# Fitting a helical minibinder to Trichoplax profilin

This site on profilin from Trichoplax poses a problem of mixed chemistry. Its strands present nonpolar side chains interspersed with threonines, while the neighboring helices and loops carry charged groups. A binder has to cover the greasy parts without leaving the polar ones stripped of water and short of partners.

Target sequence: MSWDGFITKIVASGKVAQAAIYGRDGCIWALSPGFQLSGDEVKVILDYKKNISSLKTDGFTVNGVKYTLLTVAQDQCMLIGTAQQGGGVYISFTKQAFVLGTYTHSMQPGPCETVISETAEELIKLGY

Starting binder, 71 residues: NEEPLDEEEREEYRELQENMADFARRTYEHYGRYGAGATPEEIEDFIRHIYENVMLRAWRRRVRERRAARQ

Structure prediction before any mutation:
Amino acid sequence: MSWDGFITKIVASGKVAQAAIYGRDGCIWALSPGFQLSGDEVKVILDYKKNISSLKTDGFTVNGVKYTLLTVAQDQCMLIGTAQQGGGVYISFTKQAFVLGTYTHSMQPGPCETVISETAEELIKLGY
Amino acid sequence: NEEPLDEEEREEYRELQENMADFARRTYEHYGRYGAGATPEEIEDFIRHIYENVMLRAWRRRVRERRAARQ
């Protein structure tokens, strides 16, 4: 399955609004249509361990949308963020990448997490 | 393995519980402050979902992997 195939499956689930996979080097592996992080947004995500406090207080952006960090599942290396107007974002790290998914205010946060975590687990099982 | 938890594993478990408590508190604060439309039951289900499927699962995997690496 190609990297784009993972994104297609994520979006087809109906539980994730926008999705992306980035390498830990900042390279794009796959994007859902019309969705992309800026270089600064990717850098903030990759450097999250140095900035946890500011991510919780000042927030961060993903494709121009502002989120605040609710928590880090530190040993899972997962970021859980929410937008003030509703919706949120999950970012799950693997050895070589991170898998990111958003949900809107009309979508449930739990099912979105499940899809993103299962995708990250598939990458891990494949050695990524 | 049926080994009891060692001191490092017990400390990690305490940190997991503290992180989970902080997550639960922040989640209730978020939904209370911004009126995100979730019922108390949905909020509790979300919190339980994250605890069981993200936080606890990750800690169990780390313990398993660390113990396997000692072979």

All structures and changes in binding described here come from a computational model, and none is an experimental observation.

In the starting design, binder helix 1 runs past target K56, L70, T71 and T82 through Q84. Binder helix 2 meets target I80, P109, E113, E121 and D75. Mutations are always in the binder, and each variant is compared with the parent sequence, meaning the best design so far.

## 1. F23Y

Binder F23, in helix 1, packs against target strand residues L70 and T71. Replacing it with tyrosine gives a poorer predicted binder, which the model cannot place on the target with confidence. Tyrosine adds only a hydroxyl, so one possibility is that this spot has no room or no partner for a polar tip.

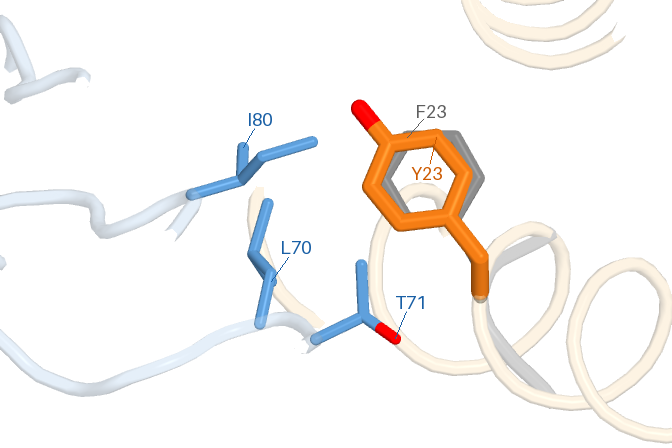
F23Y is overlaid on the parent's pose near target L70, T71 and I80, with the old side chain gray, the new one orange and target residues blue. These views use one predicted model apiece and draw its polar contacts as dashes; a bond that most other predictions lack is treated as absent in the text.

## 2. R61A

R61, in binder helix 2, only grazes target E121. The alanine variant is a poorer predicted binder, and its position on the target is uncertain. So slight a contact hardly explains the loss, although arginine may attract the nearby carboxylate without touching it steadily.

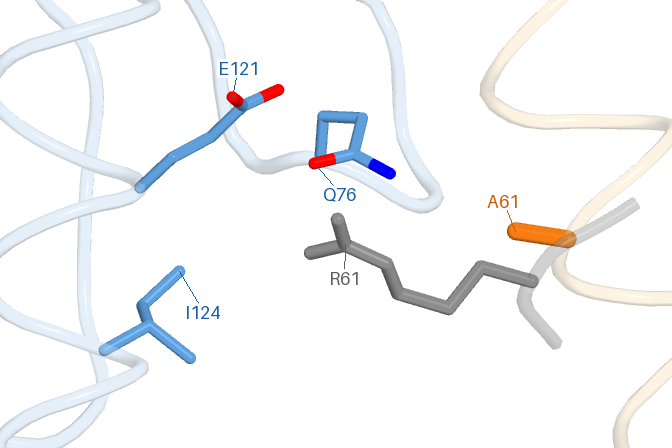
R61A is shown with target Q76, E121 and I124.

## 3. F23Q

Glutamine now replaces the binder ring that rests on target L70 and T71. The result is a poorer predicted binder with no reliable docked arrangement. A flexible, polar amide is probably a weak substitute for a flat hydrocarbon face against leucine.

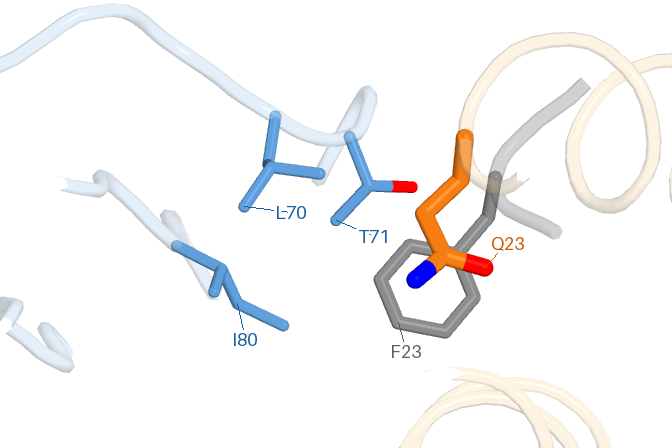
F23Q is shown with target L70, T71 and I80.

## 4. A24E

A24 lies in binder helix 1 and has no lasting contact with the target. With glutamate here, the design is a better predicted binder, and A24E enters the parent sequence. The glutamate does not engage the target either, so contacts cannot account for the gain. An effect on the binder's own fold or surface charge is possible.

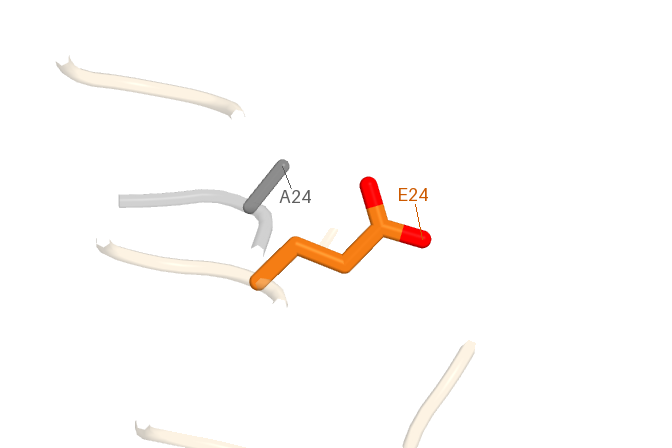
A24E is shown, with no target residue near enough to draw.

## 5. R26N

R26, in binder helix 1, packs against target K56 and L70, bringing its positive charge close to that of the lysine. Asparagine makes this variant a poorer predicted binder. N26 hydrogen bonds to the target backbone at L70, but the packing is gone, as is the salt bridge from binder D22 to target K56. Arginine's long side chain seems to be worth more than the repulsion costs.

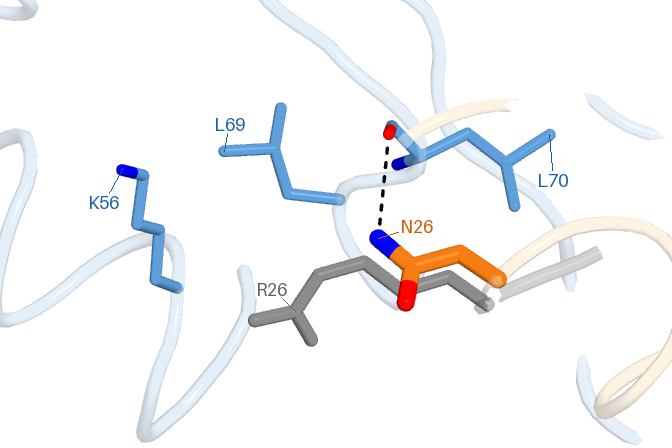
R26N is shown with target K56, L69 and L70.

## 6. R57M

In helix 2, binder R57 forms a salt bridge with target E121. Changing it to methionine yields a poorer predicted binder. M57 makes no sustained contact with the target. Methionine keeps much of arginine's length but none of its charge, which suggests that the charge is what helps here.

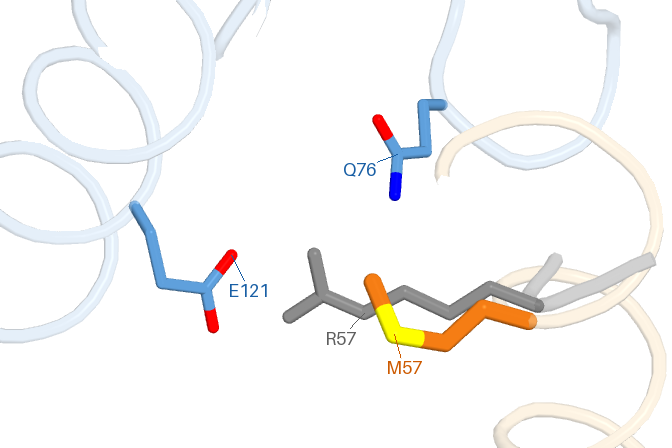
R57M is shown with target Q76 and E121.

## 7. F23W and R57Q

This variant changes both the binder ring lying on target L70 and T71 and the arginine paired with target E121. It is a far poorer predicted binder, with no trustworthy placement on the target. Tryptophan may be too bulky, and glutamine cannot form a salt bridge, but the loss cannot be divided between the two mutations.

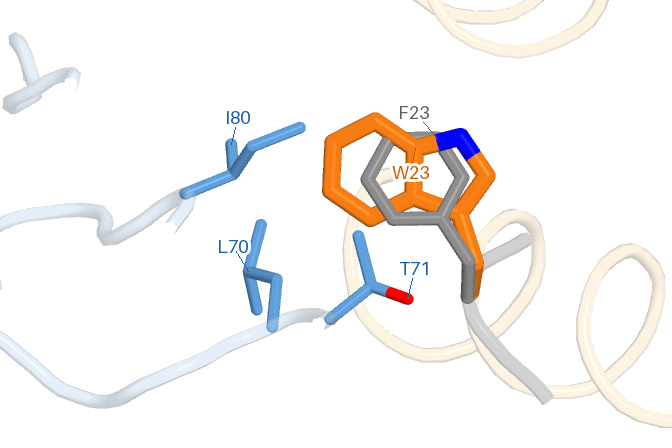
F23W is shown with target L70, T71 and I80.

## 8. A58P

A58, in binder helix 2, packs against target loop residues D75 and Q76. The proline variant is a better predicted binder, so A58P is carried forward.

P58 only brushes those residues, while binder V54 gains packing on target Q76. Binder R57 loses its salt bridge to target E121, and binder R62 stops packing on target D75. These changes do not obviously add up to a gain. Proline lacks the backbone NH that a helix normally uses, so it may bend helix 2 into a shape that suits the target.

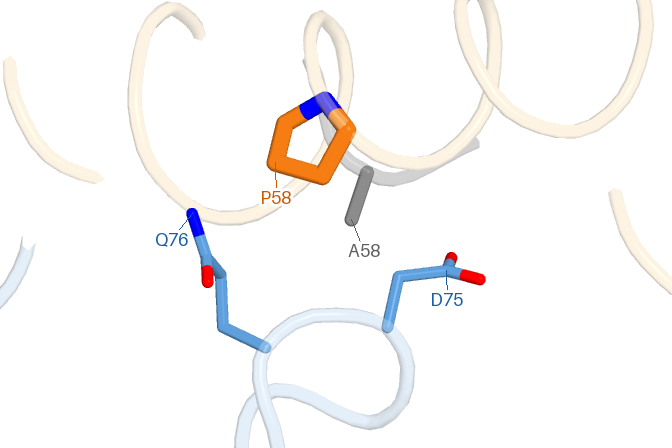
A58P is shown with target D75 and Q76.

## 9. Y51E

Binder Y51 belongs to helix 2 but does not steadily touch the target. Glutamate in its place produces a better predicted binder, and the parent sequence takes on Y51E. E51 also stays clear of the target, leaving the improvement without a direct explanation at the interface.

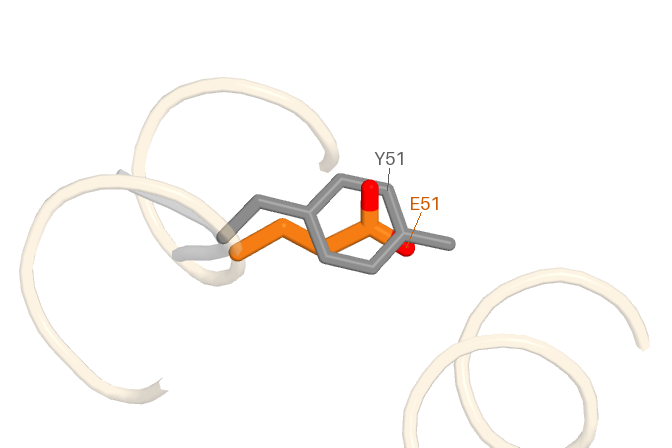
Y51E is shown, with no target residue close enough to include.

## 10. Y13L

Y13, in binder helix 1, has no persistent target contact. The leucine variant is about as good a predicted binder as the parent sequence, which stays unchanged. L13 remains away from the target, and the loss of packing between binder P58 and target D75 carries no evident cost.

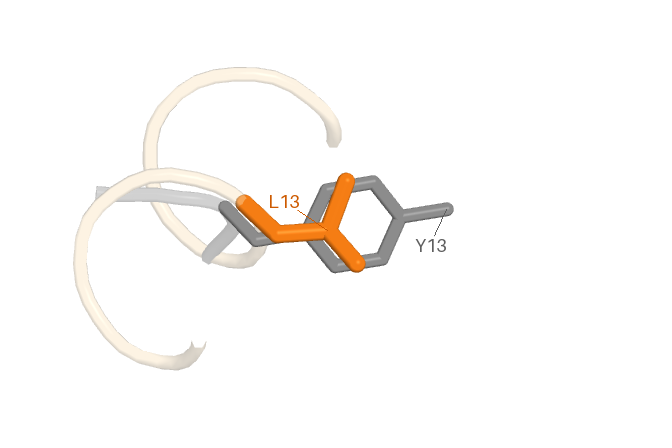
Y13L is shown, with no target residue in drawing range.

## 11. V54K

V54, in binder helix 2, packs against target Q76 and E113. Lysine here makes a poorer predicted binder.

The new contacts look attractive. K54 forms a salt bridge with target E113, packs on it and on M78, hydrogen bonds to S117, and makes a backbone-to-backbone hydrogen bond with Q74. Elsewhere, however, hydrogen bonds vanish between binder N19 and the backbone of target V72, binder H30 and target T82, and binder H49 and the backbone of target G110. Accommodating the longer side chain probably shifts the whole binder, so a local gain is paid for across the interface.

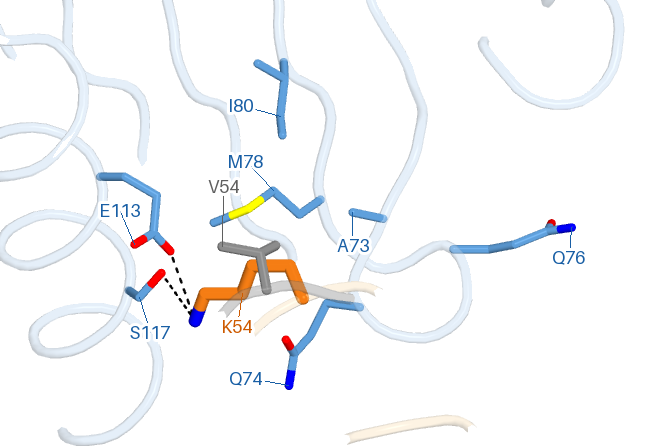
V54K is shown with target A73, Q74, Q76, M78, I80, E113 and S117.

## 12. P4E

P4 sits in a loop near the binder's N terminus, without steady target contact. Mutating it to glutamate gives neither a better nor a poorer predicted binder, and the mutation is not kept. E4 finds no target partner either. Together with A24E and Y51E, this suggests that the benefit of an added glutamate depends on its position.

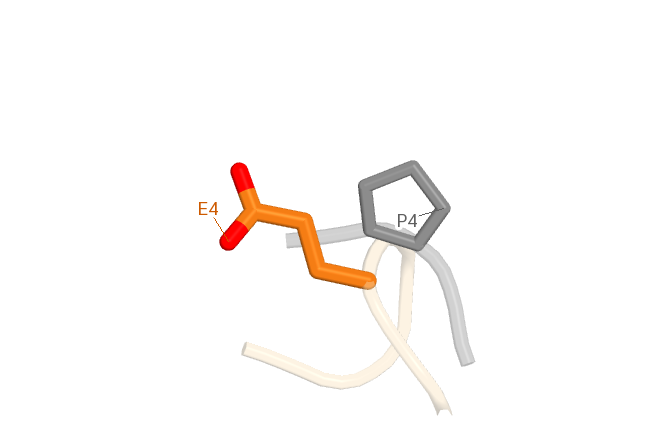
P4E is shown, with no target residue nearby to draw.

## 13. Y13L and G32A

Y13 and G32 both lie in binder helix 1, and neither holds a contact with the target. The double mutant is a better predicted binder, and both mutations join the parent sequence.

Neither new residue engages the target. Since Y13L alone made little difference, G32A is the likelier contributor, though it is not tested alone and the two may cooperate. Alanine favors helices more than glycine does, so it may steady helix 1.

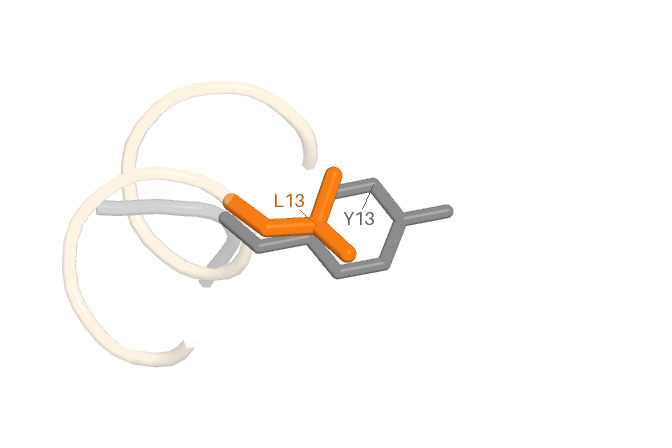
Y13L, from the double mutant, is shown with no target residue close enough to draw.

## 14. F23S

Serine replaces the binder phenylalanine that covers target L70 and T71. A far poorer predicted binder results.

S23 touches and hydrogen bonds to target T71 but no longer reaches L70. Binder T27 now packs on that leucine, and binder R26 hydrogen bonds to the target backbone at K56 and L69, escaping its close approach to the lysine's charge. Meanwhile, binder N19 loses its hydrogen bond to target T71, and binder V54 leaves target Q76. The new interactions apparently cannot replace the ring. Taken together, the substitutions at position 23 suggest a need for both phenylalanine's size and its nonpolar character.

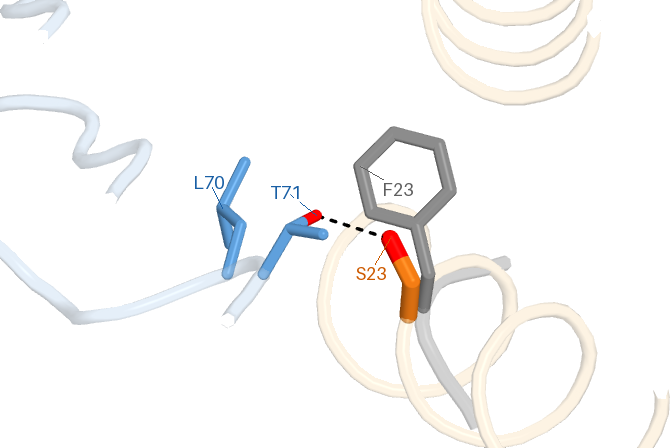
F23S is shown with target L70 and T71.

## 15. D22E and R62P

Binder D22, in helix 1, forms a salt bridge with target K56, and binder R62, in helix 2, forms one with target D75. Mutating them to glutamate and proline gives a poorer predicted binder.

E22 keeps its salt bridge, whereas P62 has no steady target contact. Binder N19 loses its hydrogen bonds to target T71 and V72, and binder R26 shifts to bond with the target backbone at K56 and L69. Losing the pairing with D75 is a plausible cause, but neither mutation is tested separately.

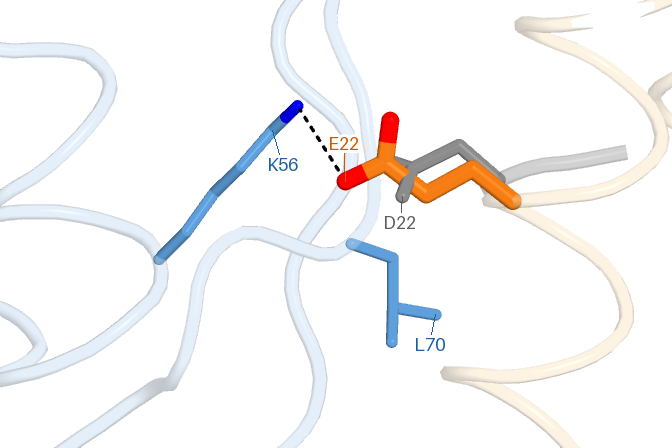
D22E is shown with target K56 and L70.

## 16. N19Q and M55F

N19, in binder helix 1, hydrogen bonds to target T71 and the backbone of V72, while M55, in helix 2, packs on that same threonine. With glutamine and phenylalanine in their places, the variant is a roughly equal predicted binder, and the parent sequence is retained.

Q19 only skims target T71 through Q74, but F55 packs on both T71 and A73. Binder I50 gains packing on target E113, and binder R26 again bonds to the target backbone at K56 and L69. Added contacts may offset the lost hydrogen bonds, although the individual effects are unknown.

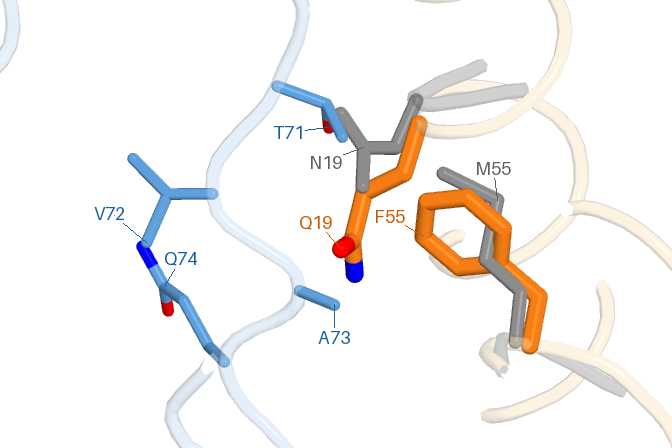
N19Q and M55F are shown with target T71, V72, A73 and Q74.

## What this target asks of a binder

The best design carries Y13L, A24E, G32A, Y51E and A58P. It is a far better predicted binder than the starting design, and its interface is modelled with confidence.

Final binder sequence: NEEPLDEEEREELRELQENMADFERRTYEHYARYGAGATPEEIEDFIRHIEENVMLRPWRRRVRERRAARQ

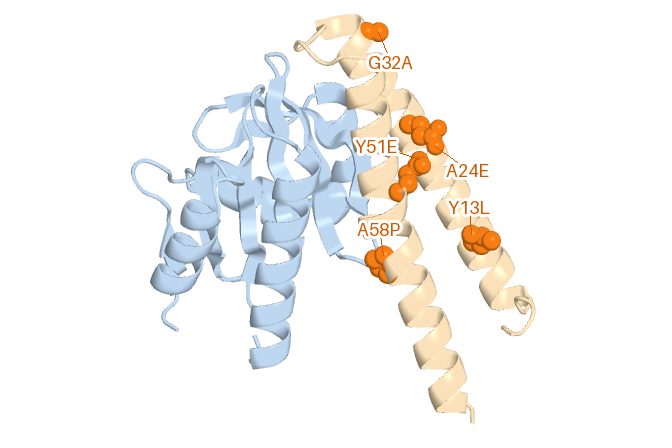
The final complex is shown with the target pale blue, the binder pale orange and side chains that differ from the start as orange spheres.

The predictions favor a nonpolar center, with binder F23 on target L70 and T71 and a compact side chain such as valine at binder position 54. Binder M55 adds packing on target T71. Untested binder F46 covers target L70 and P109, and untested I50 covers target I80 and Y90.

Around that center, the favored design places polar side chains beside matching partners. Binder N19 hydrogen bonds to target T71 and V72, H30 to target T82 and A83, and H49 to target G110 and E113, while binder Y34 rests on target Q84. An acid at binder position 22 pairs with target K56, with the long R26 alongside. Arginines on helix 2 serve the acidic edge: binder R61 pairs with target E121, as R57 does earlier, and binder R62 pairs with target D75.

The predictions argue against replacing F23 with polar or bulkier residues, shortening R26, removing those helix 2 charges, or putting lysine at position 54 to gain a salt bridge. They favor keeping the main contacts and refining the scaffold around them, since the retained mutations are a proline at the interface's edge and changes that make no steady contact with the target.